The target is a VapC family toxin from a type II toxin-antitoxin system of the Microgenomates group; the sequence used may be a single domain of it. The binding site is mostly helical, with a few loop and strand residues.

Target sequence: MGETKVIIDSNVFVAVFLLEDSLHGQATQLVSQLKRQGAIFYAINLVLQESATVLSMRKGMTSARTFYAAVHDFVDQMIPFDERIEKESWNIFLSQTKKGTSFVDCAILASVHHYTIDKIASFDRFYPKEYLVPVVQ

Starting minibinder, 66 residues: DEARRRENERRFRAMLPRLLRFIADFIRRNGITDPEEQADVTATFLNVGVMLFLGQFDAEDARARQ

All structures and binding outcomes here are computed, and none has been measured. Each trial mutates the template, meaning the best binder so far. Mutated residues always belong to the binder, and the residues they touch belong to the target.

## Trial 1: position 32

Ile32, a loop residue that grazes the target's Thr62, is mutated to Gln. According to the structural model, this decreases binding, and the template is kept. The variant cannot be placed reliably, so the cause is unclear.

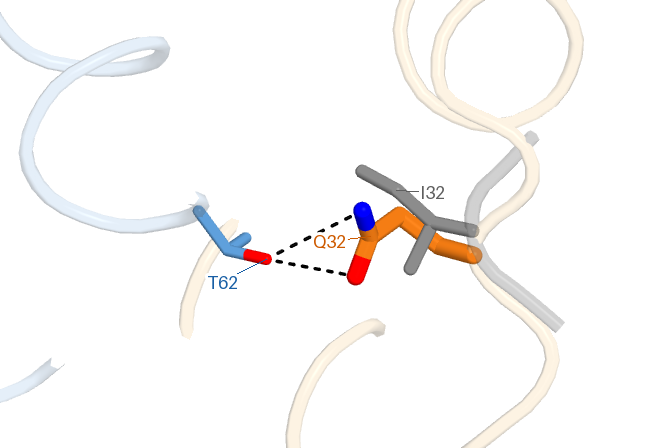
Ile32 to Gln, with the old side chain gray, the new one orange and the target's Thr62 blue. In every panel, a dashed line is a polar contact in that particular model; a bond that most other predictions lack is treated as absent in the text.

## Trial 2: position 52

Leu52, in helix 2, rests against the target's Phe74. Following Leu52 to His, the complex is predicted to be about equally stable, so Leu stays. His52 hydrogen-bonds to the backbone of Asp73, while the binder's Val48 gains contact with Phe74 and its Met51 loses Ser32. The new bond may offset lost hydrophobic packing.

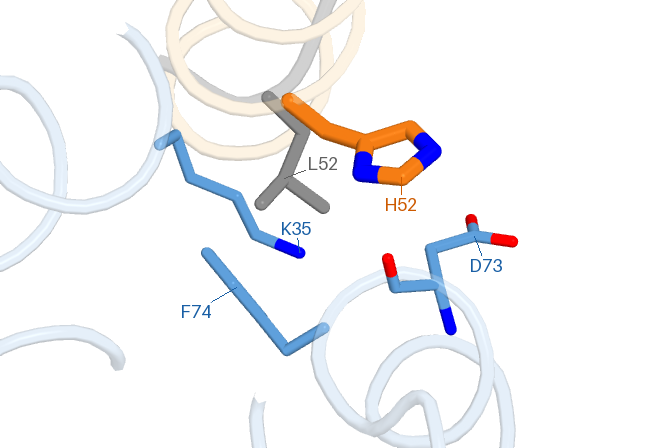
Leu52 to His, with the target's Lys35, Asp73 and Phe74.

## Trial 3: position 52

Leu52, beside the target's Phe74, is now mutated to Ile. The binder bearing Ile52 underperforms the template in the prediction and is dropped. No dependable pose emerges, but branching next to the backbone may suit this helical position less well than Leu or His.

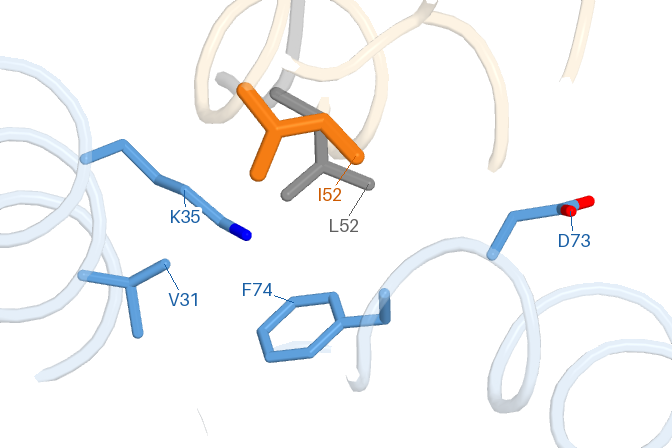
Leu52 to Ile, with the target's Val31, Lys35, Asp73 and Phe74.

## Trial 4: positions 25 and 47

Asp25 to Trp and Asn47 to His are evaluated together. Asp25, in helix 1, has no lasting target contact, while Asn47, in helix 2, brushes Val16, His24 and Thr28. The result is predicted to bind about as tightly as the template and is not kept. Trp25 does not engage the target, but His47 lies against Leu19, His24 and Thr28 and hydrogen-bonds to the last two. Extra contacts alone do not ensure a gain.

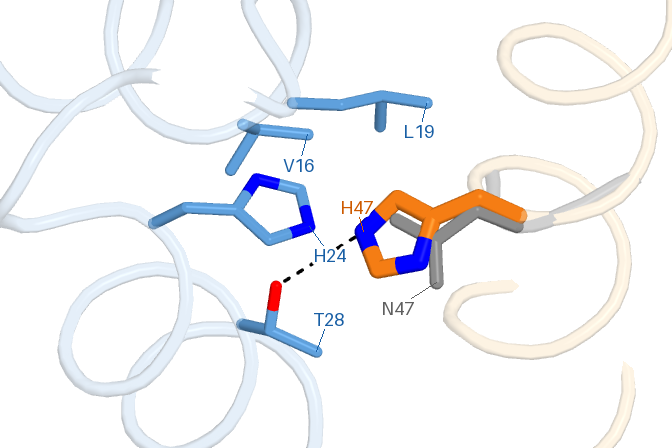
Asn47 to His, with the target's Val16, Leu19, His24 and Thr28.

## Trial 5: positions 41 and 52

Val41 to Met is paired with Leu52 to Gln, both in helix 2. Val41 lightly touches Thr62 and Thr66, and Leu52 meets Phe74. In the model, the pair decreases binding and is discarded. The pose is uncertain. Flexible, polar Gln may be a poor neighbour for Phe74, though Met41 could also be responsible.

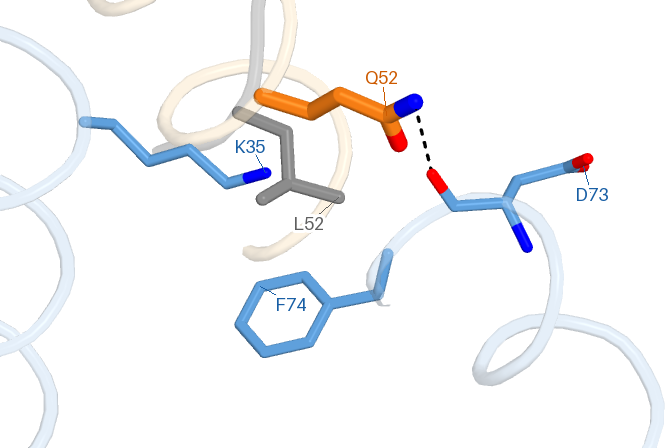
Leu52 to Gln, with the target's Lys35, Asp73 and Phe74.

## Trial 6: positions 51 and 59

The mutations are Met51 to Gln and Ala59 to Gln, in helix 2. Met51 nestles among Val16, Thr28, Val31, Ser32 and Phe74, while Ala59 skims Lys35, Arg36 and Gly38. Following these changes, the modelled complex is less stable, and the template stands. No clear pose results. A polar amide in the largely nonpolar pocket around position 51 is a plausible cause, but its effect is not isolated.

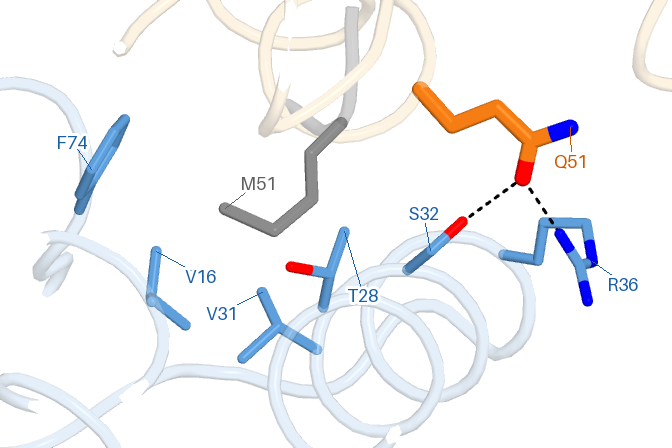
Met51 to Gln, with the target's Val16, Thr28, Val31, Ser32 and Phe74.

## Trial 7: position 38

Gln38, a helix 2 residue without persistent target contact, is mutated to Arg. This binder is predicted to perform like the template, so Gln stays. Arg38 finds no partner either, which probably explains why the charge matters little.

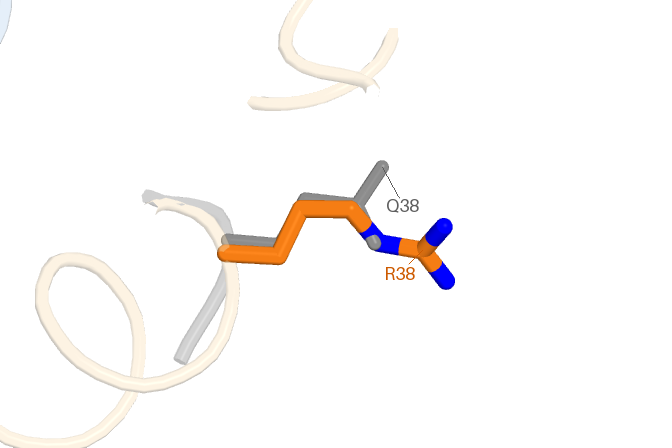
Gln38 to Arg, with no target residue near enough to draw.

## Trial 8: position 51

Met51 to His is evaluated alone, in the pocket formed by Val16, Thr28, Val31, Ser32 and Phe74. The result is predicted to be a far looser binder than the template and is rejected. Its placement is unresolved, but a rigid, polar ring probably fits poorly where a flexible, nonpolar chain sat.

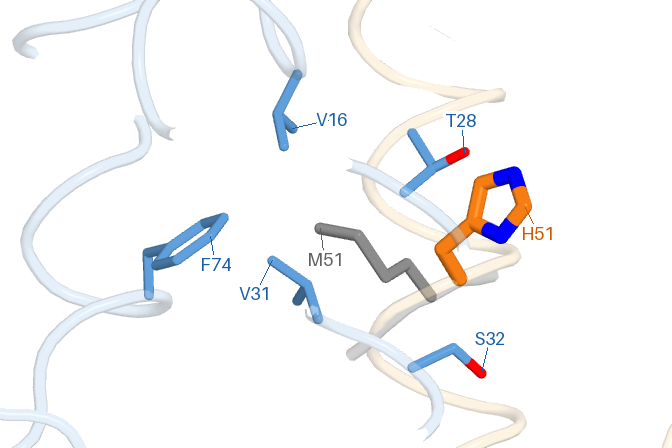
Met51 to His, with the target's Val16, Thr28, Val31, Ser32 and Phe74.

## Trial 9: positions 51 and 53

Met51 to Leu, in that same pocket, comes with Phe53 to Leu, at a helix 2 position lacking regular target contact. According to the model, the pair increases binding, and both enter the template. Leu51 touches Thr28, Val31 and Ser32, while Leu53 stays out of the interface. Leu may help by keeping the pocket nonpolar with a less floppy chain, but neither mutation can be credited alone.

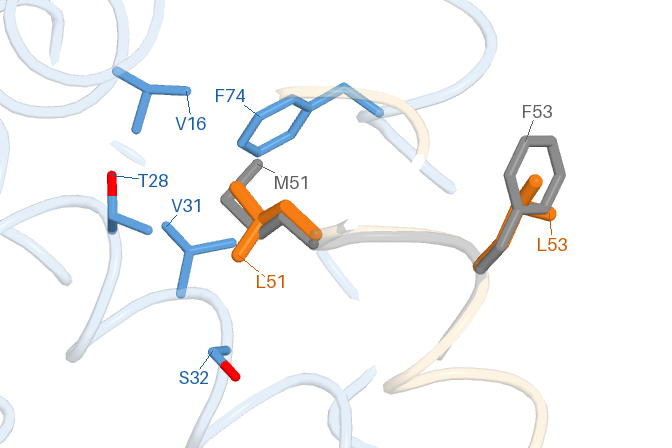
Met51 to Leu and Phe53 to Leu, with the target's Val16, Thr28, Val31, Ser32 and Phe74.

## Trial 10: positions 48 and 63

Val48 to Tyr accompanies Arg63 to His, both in helix 2. Val48 sits against Phe17, and Arg63 forms a salt bridge with Glu3. Following the mutations, the complex is computed to be less stable, and neither is kept. Without a trustworthy pose, crowding by Tyr and loss of the salt bridge are both possible causes.

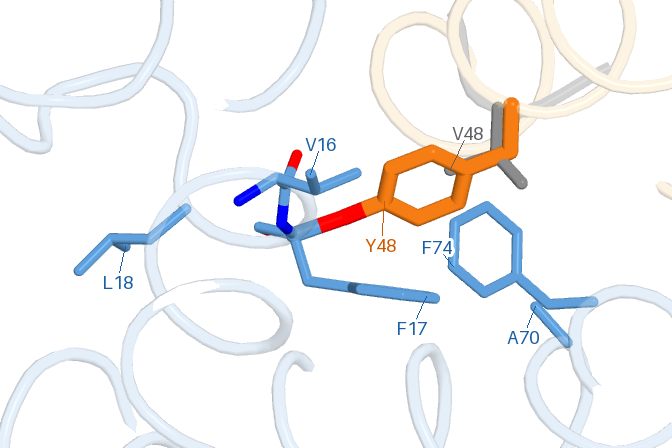
Val48 to Tyr, with the target's Val16, Phe17, Leu18, Ala70 and Phe74.

## Trial 11: position 43

Ala43, in helix 2, just reaches the target's Leu19 and is mutated to Arg. The binder bearing Arg43 is predicted to outperform the template and replaces it. Arg43 lies against Leu19, suggesting that the long hydrocarbon part of its side chain supplies packing that Ala cannot.

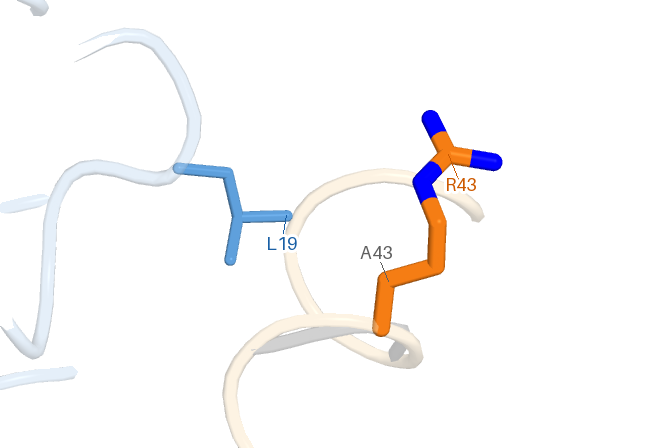
Ala43 to Arg, with the target's Leu19.

## Trial 12: positions 47 and 56

Asn47 to His is evaluated with Gln56 to Ser, also in helix 2. Asn47 now grazes Leu19 and His24, and Gln56 grazes Lys35. The result is a tighter predicted binder and becomes the template. His47 contacts Leu19, His24 and Thr28, with a hydrogen bond to Thr28. Ser56 still only skims Lys35, and Arg43 loses its packing with Leu19. His47 may contribute, but it brought no net gain in trial 4, so the accompanying mutation or the altered template probably matters.

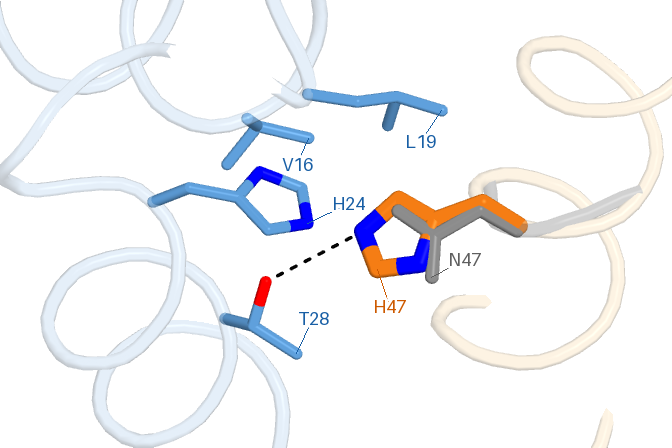
Asn47 to His, with the target's Val16, Leu19, His24 and Thr28.

## Trial 13: position 49

Gly49, in helix 2 and without sustained target contact, is mutated to Phe. The structural model indicates increased binding, and Phe49 is carried forward. It touches Asp73 only lightly, and Leu51 loses a contact with Val16 present in the preceding template. These contacts hardly explain the gain; replacing Gly may instead steady the helix.

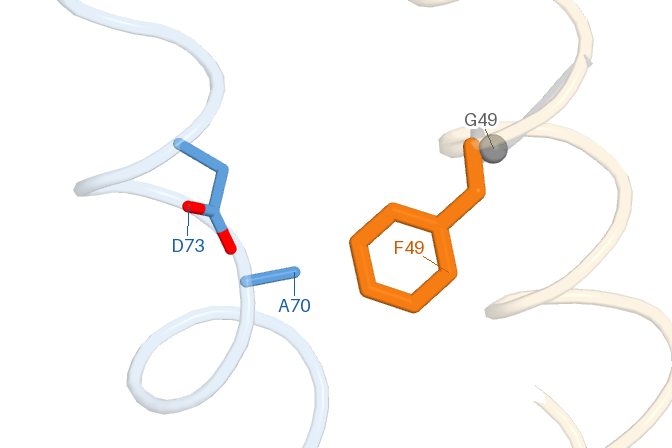
Gly49 to Phe, with the target's Ala70 and Asp73.

## Trial 14: positions 26 and 48

Phe26 to Tyr is combined with Val48 to Lys. Phe26, in helix 1, leans on Arg65, Thr66 and Ala69, and Val48 on Phe17. Following both changes, the predicted complex is far less stable, and the template is retained. No reliable pose is found. Burying a charge beside Phe17 is a likely cost, though the Tyr hydroxyl may also interfere.

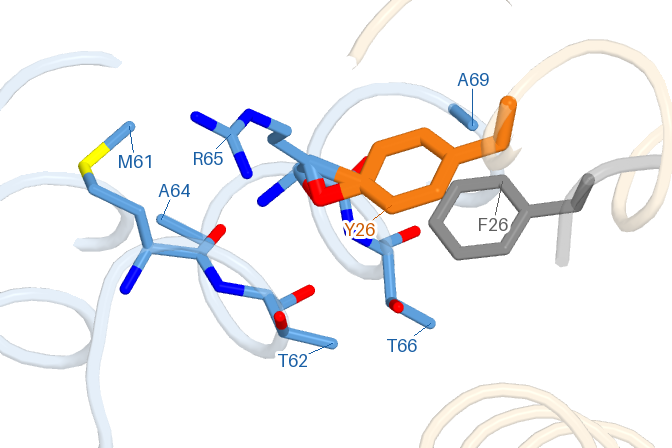
Phe26 to Tyr, with target residues including Arg65, Thr66 and Ala69.

## Trial 15: positions 9 and 17

Glu9 to Arg and Pro17 to Arg alter helix 1 residues that make no consistent target contact. The binder bearing both underperforms the template in the model and is set aside. Neither Arg engages the target, although the binder's Val48 gains packing with Phe74 and its Phe49 with Asp73. The contacts do not explain the decline.

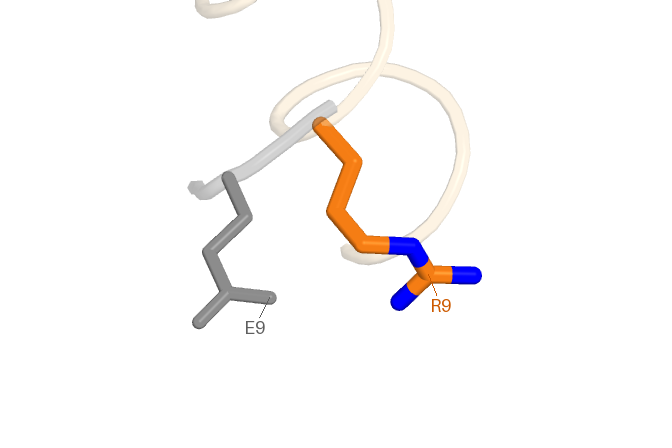
Glu9 to Arg, with the old binder laid onto the new pose and no target residue near enough to draw.

## Trial 16: position 48

Val48 to Met is evaluated alone, at the position facing Phe17. The result is expected to be a far looser binder, so Val stays. Met48 reaches both Phe17 and Phe74, yet its longer chain probably disturbs the close fit of the helix. Limited room would also agree with the Tyr and Lys variants.

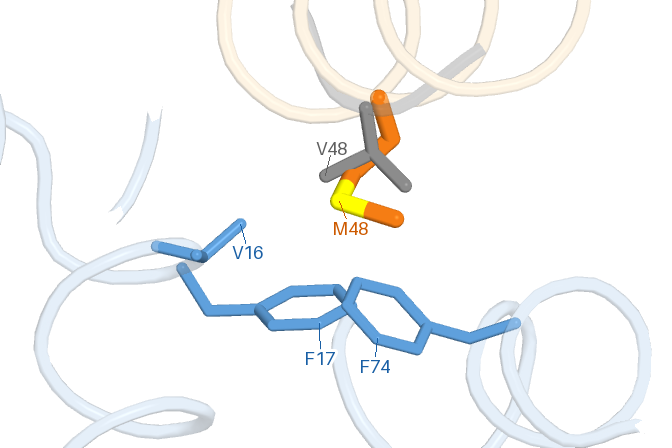
Val48 to Met, with the target's Val16, Phe17 and Phe74.

## Trial 17: positions 38 and 50

Gln38 to Ile and Val50 to Ser change helix 2 residues with no stable target contact. According to the model, they increase binding, and both join the template. Neither new residue engages the target, but Phe49 now presses against Asp73. A subtle shift of the helix is possible, and the two effects cannot be separated.

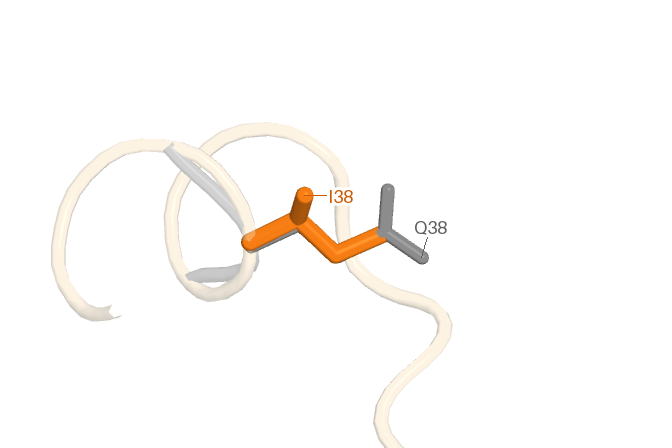
Gln38 to Ile, with no target residue near enough to draw.

## What the target wants

The trial 17 design is the best overall, with far better predicted binding than the start and a confidently modelled interface. It carries Gln38 to Ile, Ala43 to Arg, Asn47 to His, Gly49 to Phe, Val50 to Ser, Met51 to Leu, Phe53 to Leu and Gln56 to Ser.

Final sequence: DEARRRENERRFRAMLPRLLRFIADFIRRNGITDPEEIADVTRTFLHVFSLLLLGSFDAEDARARQ

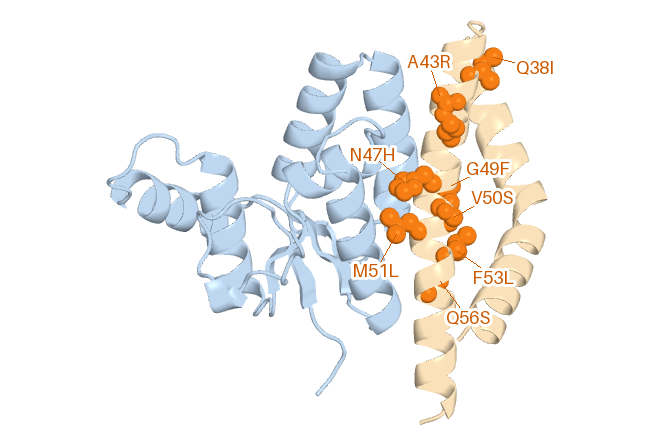
The final complex, with the target pale blue, the binder pale orange and side chains that differ from the start as orange spheres.

The predictions favor an interface carried by helix 2, with a closely fitted nonpolar centre. That means small Val48 against the target's Phe17, Leu51 against Thr28, Val31 and Ser32, and Leu52 against Lys35 and Phe74. Alongside, they favor Phe49 by Ala70 and Asp73, Arg at 43 and, in this background, His47 by His24 with a hydrogen bond to Thr28.

Other contacts persist from the start but are not tested individually. The binder's aromatic Phe26 and Phe45 together cover Arg65, Thr66, Ala69 and Ala70, and its Thr44 meets Phe17 and Thr66. Among its acidic residues, Glu37 hydrogen-bonds to Thr62, Asp40 forms a salt bridge with Lys59, and Asp58 rests against Arg36.

The predictions disfavor larger side chains at 48, polar ones at 51, Ile at 52 and Gln at 32. They appear to reward fit over added contacts, and mutations outside the interface can shift predicted binding either way.